# Mutating an antibody Fv against a Bacillota carrier domain

The target was a carrier domain-containing protein from Bacillota, possibly a single domain of it. Its binding site spanned helices and loops, mixing hydrophobic side chains with polar, often acidic ones.

Target sequence: MQEIKEIKNEIRSYMKENFLFGYKDDELLDDTSFLEIGVLDSTGIMELVAFLEREFKISVLDEEIIQENLDSIDLISDYLLKKLA

Starting Fv: VH: EVQLVESGGDLVKPGGSLKLSCAASGFTFSNYGMSWVRQTPDKRLEWVATITGIRGKTYYPDTVKGRFTISRDNAKNTLYLQMSSLKSEDTAMYYCTRDLDDIFPFKTPMEYWGQGTSVTVSS VL: NIMMTQSPSSLAVSAGEKVTMNCKSSQSLLSSKTKKNYLAWYQQKPGQSPKLLIYWASTRHSGVPDRFTGSGSGTDFTLTISSVQTEDLAVYYCHQYYDGLNQTFGGGTKLEIK

Every structure and binding outcome described here was computed rather than measured. The prefixes H: and L: mark the binder's heavy and light chains, each numbered sequentially, and unprefixed residues belong to the target. Each round mutated the parent, meaning the best design so far.

## Round 1

L:p.Lys33Asp reversed a charge in CDR-L1, where the lysine lay against Glu68 and Leu75, near the like-charged Lys82. The verdict was reduced predicted binding, and the parent stayed. The variant could not be placed reliably on the target. Repulsion from Glu68 may have outweighed any attraction to Lys82.

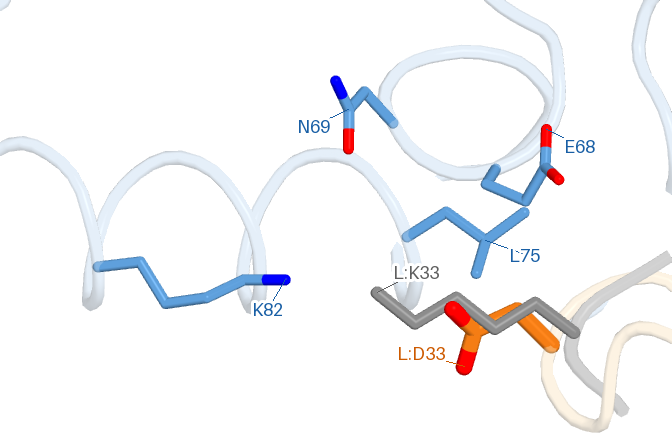
L:p.Lys33Asp, with the old side chain gray, the new one orange, and target residues Glu68, Asn69, Leu75 and Lys82 blue. Each close-up shows one of several predicted models, with close polar atoms joined by dashes; a bond that most other predictions lack is treated as absent in the text.

## Round 2

H:p.Ile54Val and H:p.Gly56Asp in CDR-H2 accompanied L:p.Tyr38Trp in CDR-L1. The isoleucine had contacted Met46 and Ile65, while the glycine grazed Asp62 and the tyrosine grazed Gln67 and Glu68.

Carrying these mutations, the binder was predicted to bind worse than the parent, which was retained. H:Val54 kept only Met46, H:Asp56 made no stable contact, and L:Trp38 met Glu68. CDR-H3 also lost hydrophobic contacts, so poorer packing was a plausible cause, though no mutation was isolated.

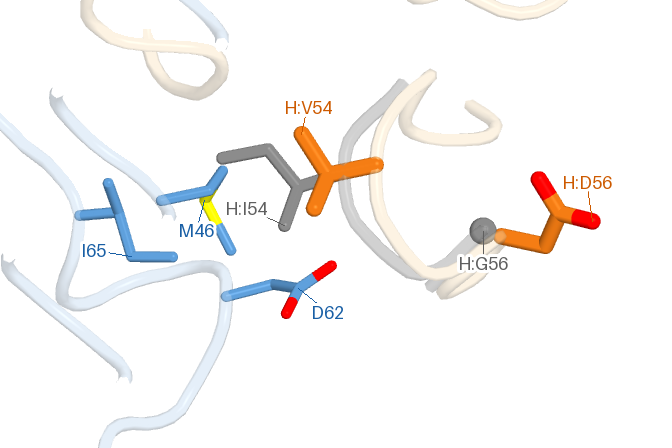
H:p.Ile54Val and H:p.Gly56Asp with Met46, Asp62 and Ile65.

## Round 3

H:p.Asn31Lys (CDR-H1), H:p.Lys57Arg (CDR-H2) and L:p.Leu101Lys (CDR-L3) came together. The asparagine had hydrogen-bonded to Ser42, the lysine rested against Asp62, and the leucine had no lasting partner.

The trio could be thought of as an upgrade to predicted binding, and the variant became the parent. H:Lys31 let go of Ser42, H:Arg57 stayed against Asp62, and L:Lys101 brushed Glu63. These contacts did not explain the gain, although added positive charge may have suited the acidic site.

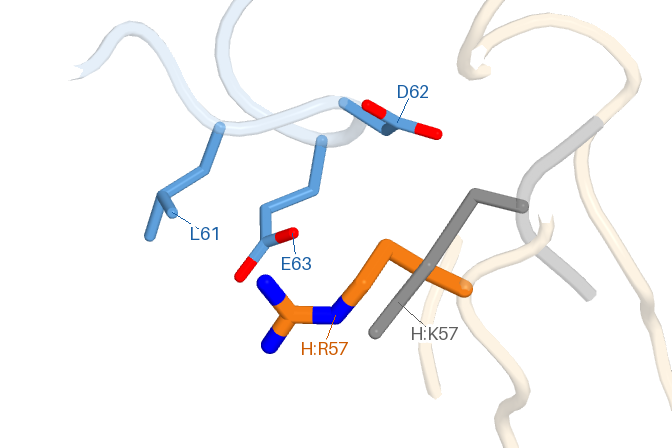
H:p.Lys57Arg with Leu61, Asp62 and Glu63.

## Round 4

H:p.Pro105Leu replaced a CDR-H3 proline touching Ile65, and L:p.Gln103Pro replaced a CDR-L3 glutamine without stable target contact. Once they were made, predicted recognition improved, and both were carried forward.

H:Leu105 contacted Asp62 and Ile65 and formed a backbone-to-backbone hydrogen bond with Ile65, while L:Pro103 remained unengaged. Proline lacks an amide hydrogen, so gaining this donor probably helped, although a light-chain contribution could not be excluded.

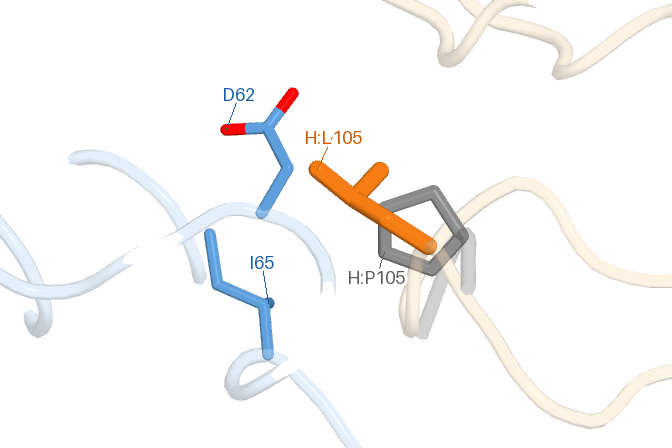
H:p.Pro105Leu with Asp62 and Ile65.

## Round 5

H:p.Phe106His changed a CDR-H3 ring that lay against Glu63. Computed affinity worsened sharply, and the parent stayed. Histidine still touched Glu63, but H:Phe104 lost Ile45. The larger, more hydrophobic ring may have helped position the loop.

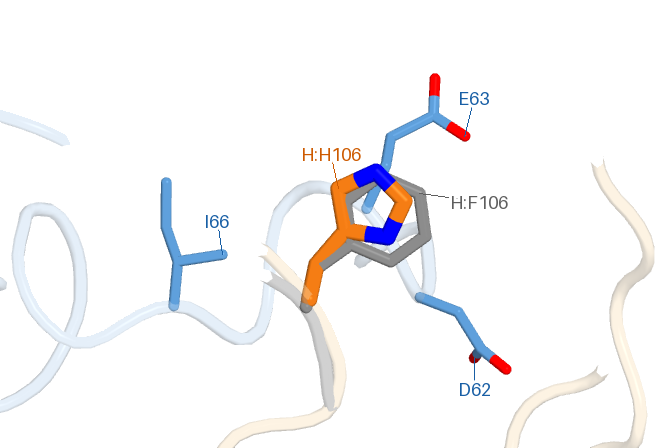
H:p.Phe106His with Asp62, Glu63 and Ile66.

## Round 6

H:p.Lys31Gln and H:p.Phe106Arg replaced residues that, in this parent, touched Ser42 and Glu63 respectively. The verdict was greatly reduced predicted binding, and neither was kept.

H:Gln31 hydrogen-bonded to Ser42 and H:Arg106 touched Glu63, but L:Lys101 lost the salt bridge it had by now formed with Glu63. H:Phe104 again lost Ile45, consistent with a supporting role for H:Phe106.

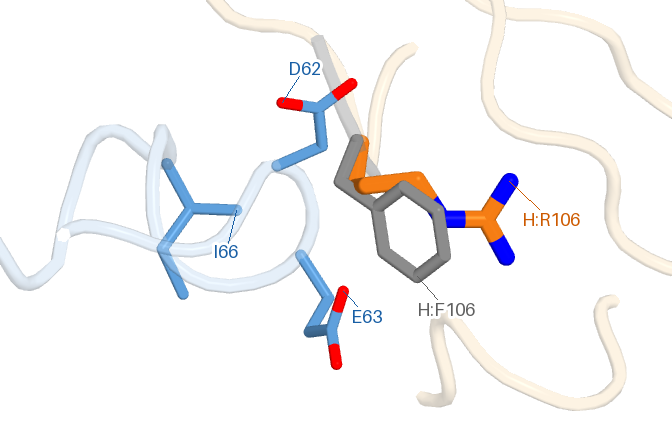
H:p.Phe106Arg with Asp62, Glu63 and Ile66.

## Round 7

H:p.Thr52Ile, H:p.Arg55Tyr and H:p.Arg57Pro altered CDR-H2. H:Thr52 had hydrogen-bonded to Asp62, which H:Arg57 also touched. H:Arg55 had formed salt bridges with Glu53 and Asp62, bonded to the Val60 backbone and contacted Met46.

Carrying all three, the binder bound worse than the parent in the model and was set aside. H:Ile52 touched Asp62 and Glu63 without hydrogen bonding, H:Pro57 only skimmed them, and H:Tyr55 found no stable partner. Dismantling the polar network was the likely cost.

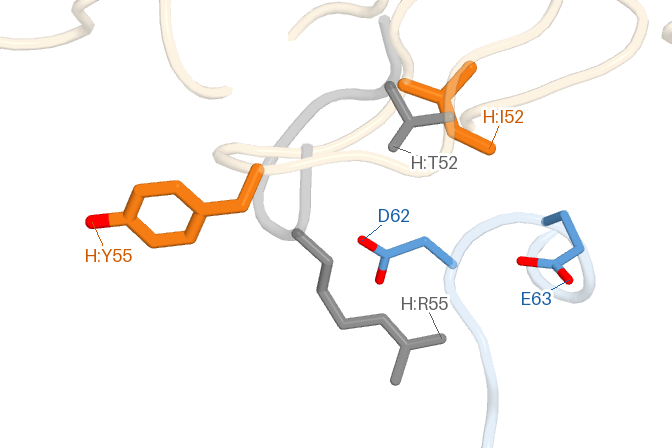
H:p.Arg55Tyr and H:p.Thr52Ile with Asp62 and Glu63, the old binder overlaid on the new pose.

## Round 8

H:p.Arg55Gln, H:p.Leu105Phe and L:p.Ser31Asn replaced the salt-bridging arginine, the leucine against Asp62 and Ile65, and a CDR-L1 serine hydrogen-bonded to Glu68. The set amounted to a downgrade in predicted binding and was dropped.

H:Gln55 bonded to the Val60 and Asp62 backbones, H:Phe105 kept its backbone bond and reached Ser42 and Met46, and L:Asn31 still bonded to Glu68. The added contacts apparently could not offset the lost salt bridges.

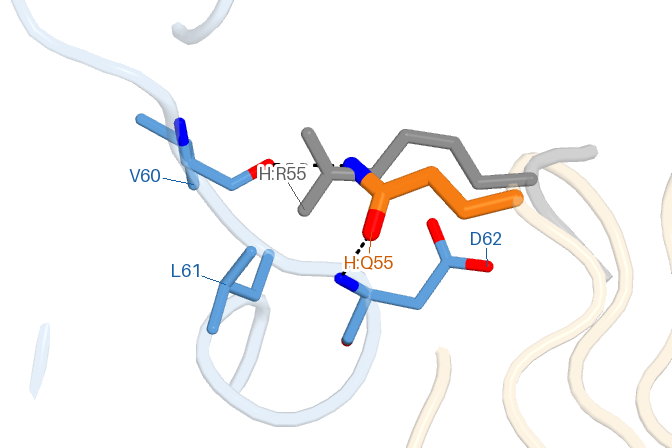
H:p.Arg55Gln with Val60, Leu61 and Asp62, the old binder overlaid on the new pose.

## Round 9

H:p.Arg55Trp replaced the same arginine, while L:p.Lys36Glu replaced a CDR-L1 lysine hydrogen-bonded to Gln67. With both made, predicted recognition deteriorated severely, and the parent stood.

H:Trp55 lay against Asp62 and Ile65 without salt bridges, L:Glu36 disengaged, and H:Phe104 lost Ile45. Both mutations made the binder less positive, which probably suited this acidic surface poorly.

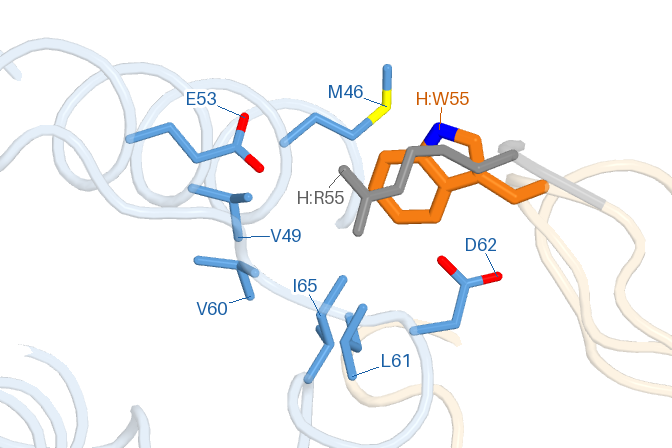
H:p.Arg55Trp with Met46, Val49, Glu53, Val60, Leu61, Asp62 and Ile65.

## Round 10

H:p.Thr52Tyr and H:p.Tyr59Ser in CDR-H2 joined H:p.Phe104Leu in CDR-H3. The threonine had hydrogen-bonded to Asp62 and the tyrosine to Glu63. The phenylalanine had nestled among Leu35, Ile45, Ile65, Ile66, Gln67, Leu70 and Asp71.

Computed affinity fell steeply, and the parent was retained. No trustworthy arrangement of the complex emerged, so contacts offered no explanation. Crowding near Asp62, losing the Glu63 bond or underfilling the hydrophobic pocket might each have contributed.

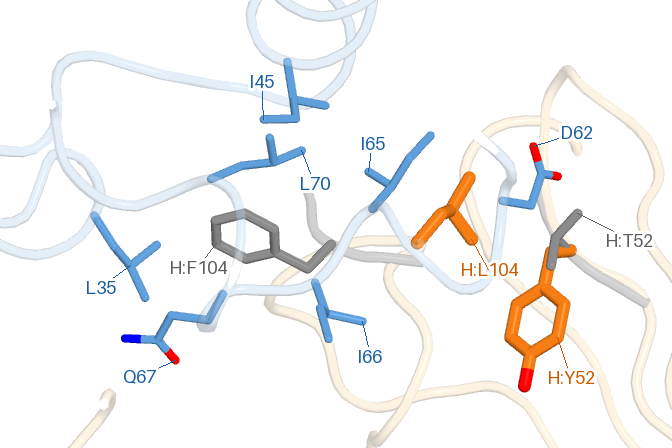
H:p.Phe104Leu and H:p.Thr52Tyr with Leu35, Ile45, Asp62, Ile65, Ile66, Gln67 and Leu70, the variant overlaid on the earlier pose.

## Round 11

H:p.Leu105Pro and H:p.Lys107Gln altered CDR-H3, where the leucine bonded to the Ile65 backbone and the lysine touched Ile66 and salt-bridged Glu68. The verdict was much weaker predicted binding, and both were discarded.

H:Pro105 merely grazed Ile65, and H:Gln107 retained only Ile66. Losing the backbone bond and the salt bridge together was the probable cause.

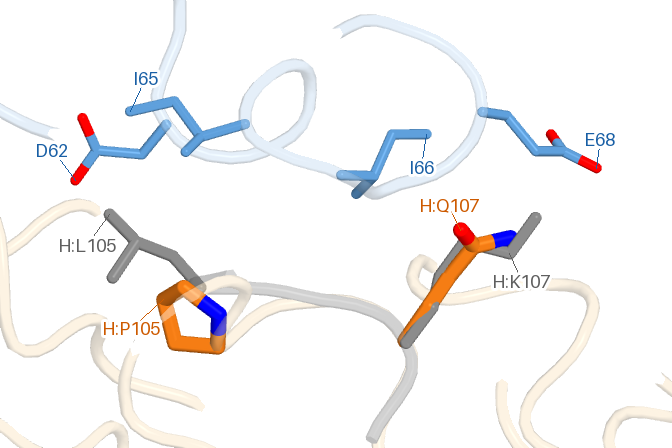
H:p.Lys107Gln and H:p.Leu105Pro with Asp62, Ile65, Ile66 and Glu68.

## Round 12

H:p.Phe104Trp enlarged the ring in the pocket lined by Leu35, Ile45, Ile65 and their neighbors. Carrying it, the binder was predicted to bind better than the parent and replaced it.

H:Trp104 contacted Ile45, Ile66, Gln67, Leu70 and Asp71, but not Leu35 or Ile65. With no new partner to explain the gain, the broader indole may simply have fitted the remaining surface more closely.

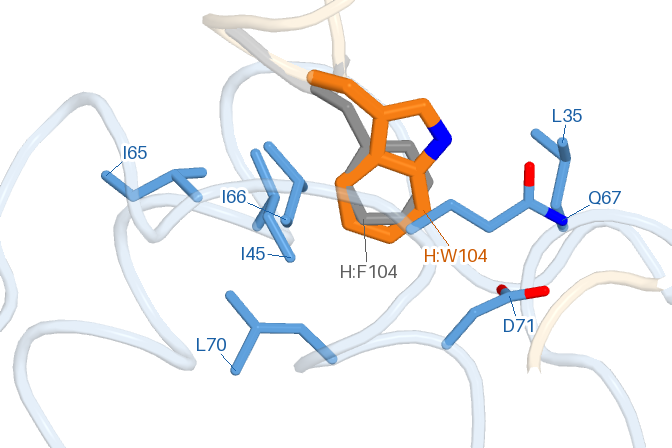
H:p.Phe104Trp with Leu35, Ile45, Ile65, Ile66, Gln67, Leu70 and Asp71.

## Round 13

H:p.Thr108Asn changed a CDR-H3 residue without stable target contact, and L:p.Lys101Pro replaced the lysine paired with Glu63. The pair could be regarded as roughly neutral for predicted binding, so the parent stayed. Neither new residue engaged the target, suggesting that this salt bridge was dispensable.

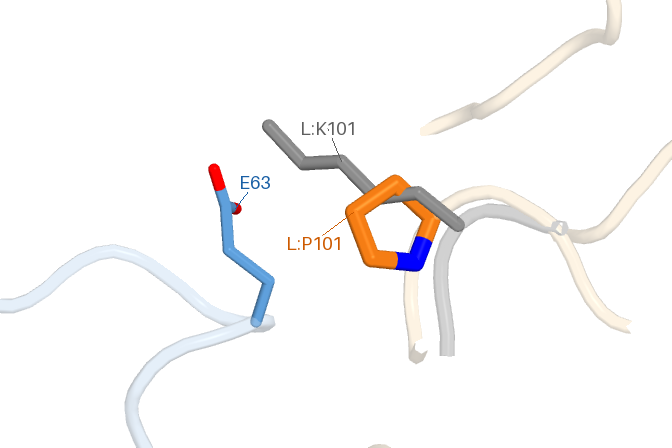
L:p.Lys101Pro with Glu63.

## Round 14

H:p.Leu105Glu put an acid where leucine had touched Asp62 and Ile65. Once it was made, predicted recognition deteriorated, and the leucine was kept.

H:Glu105 preserved the backbone bond but left Asp62, and H:Arg55 lost its packing against Met46 and Asp62. Repulsion from Asp62 was a likely cause, implying that the side chain mattered as well as the backbone.

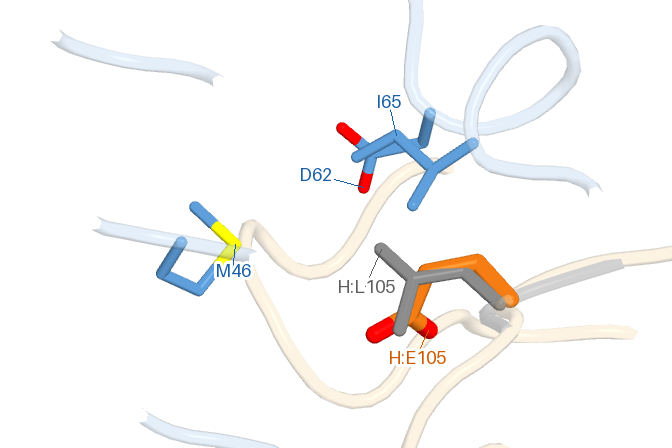
H:p.Leu105Glu with Met46, Asp62 and Ile65.

## Round 15

H:p.Thr52Ile, now alone, replaced the threonine hydrogen-bonded to Asp62. Computed affinity worsened, and the parent remained.

Isoleucine still touched Asp62 but had no hydroxyl to bond with it, which probably explained the decline. H:Arg55 also lost Met46, and H:Tyr59 lost its bond to the Glu63 backbone.

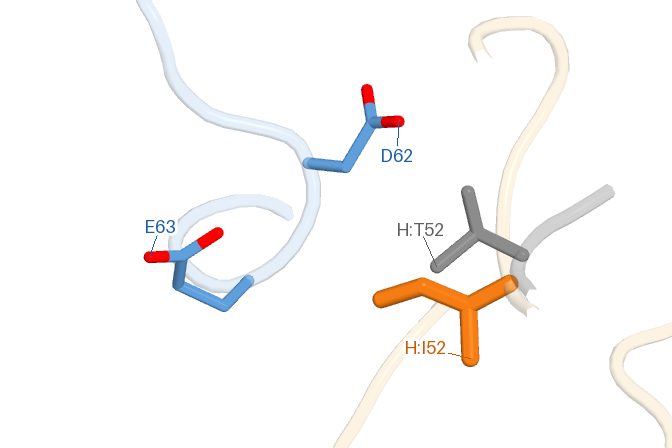
H:p.Thr52Ile with Asp62 and Glu63.

## What the predictions favored

The best design came from round 12 and carried H:p.Asn31Lys, H:p.Lys57Arg, H:p.Phe104Trp, H:p.Pro105Leu, L:p.Leu101Lys and L:p.Gln103Pro. It was predicted to bind far better than the starting Fv, with a confidently modelled interface.

Final Fv: VH: EVQLVESGGDLVKPGGSLKLSCAASGFTFSKYGMSWVRQTPDKRLEWVATITGIRGRTYYPDTVKGRFTISRDNAKNTLYLQMSSLKSEDTAMYYCTRDLDDIWLFKTPMEYWGQGTSVTVSS VL: NIMMTQSPSSLAVSAGEKVTMNCKSSQSLLSSKTKKNYLAWYQQKPGQSPKLLIYWASTRHSGVPDRFTGSGSGTDFTLTISSVQTEDLAVYYCHQYYDGKNPTFGGGTKLEIK

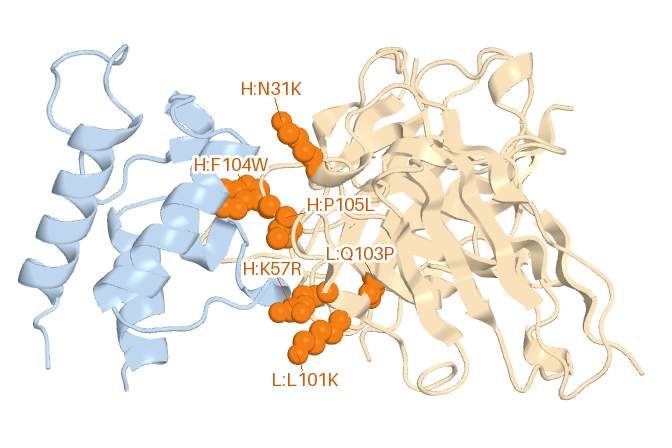
The final complex, with the target pale blue, the binder pale orange, and side chains differing from the start as orange spheres.

The predictions favored a hydrophobic CDR-H3 core: the large aromatic H:Trp104 against Ile45 and Leu70, the nonpolar H:Leu105 with its backbone bonded to Ile65, and H:Phe106 beside them. Around it they favored hydrogen-bond donors and positive charges facing the target's acids, chiefly the hydroxyl of H:Thr52 at Asp62, H:Arg55 between Glu53 and Asp62, and L:Lys33 near Glu68. H:Tyr59, H:Lys107 and L:Lys36 extended this polar rim, although they, like H:Arg55, were mutated only in combinations.

The changes to avoid, on these predictions, were acids near Asp62 or Glu68, proline at H:105, histidine or arginine at H:106, and trading the polar bonds of CDR-H2 for hydrophobic bulk.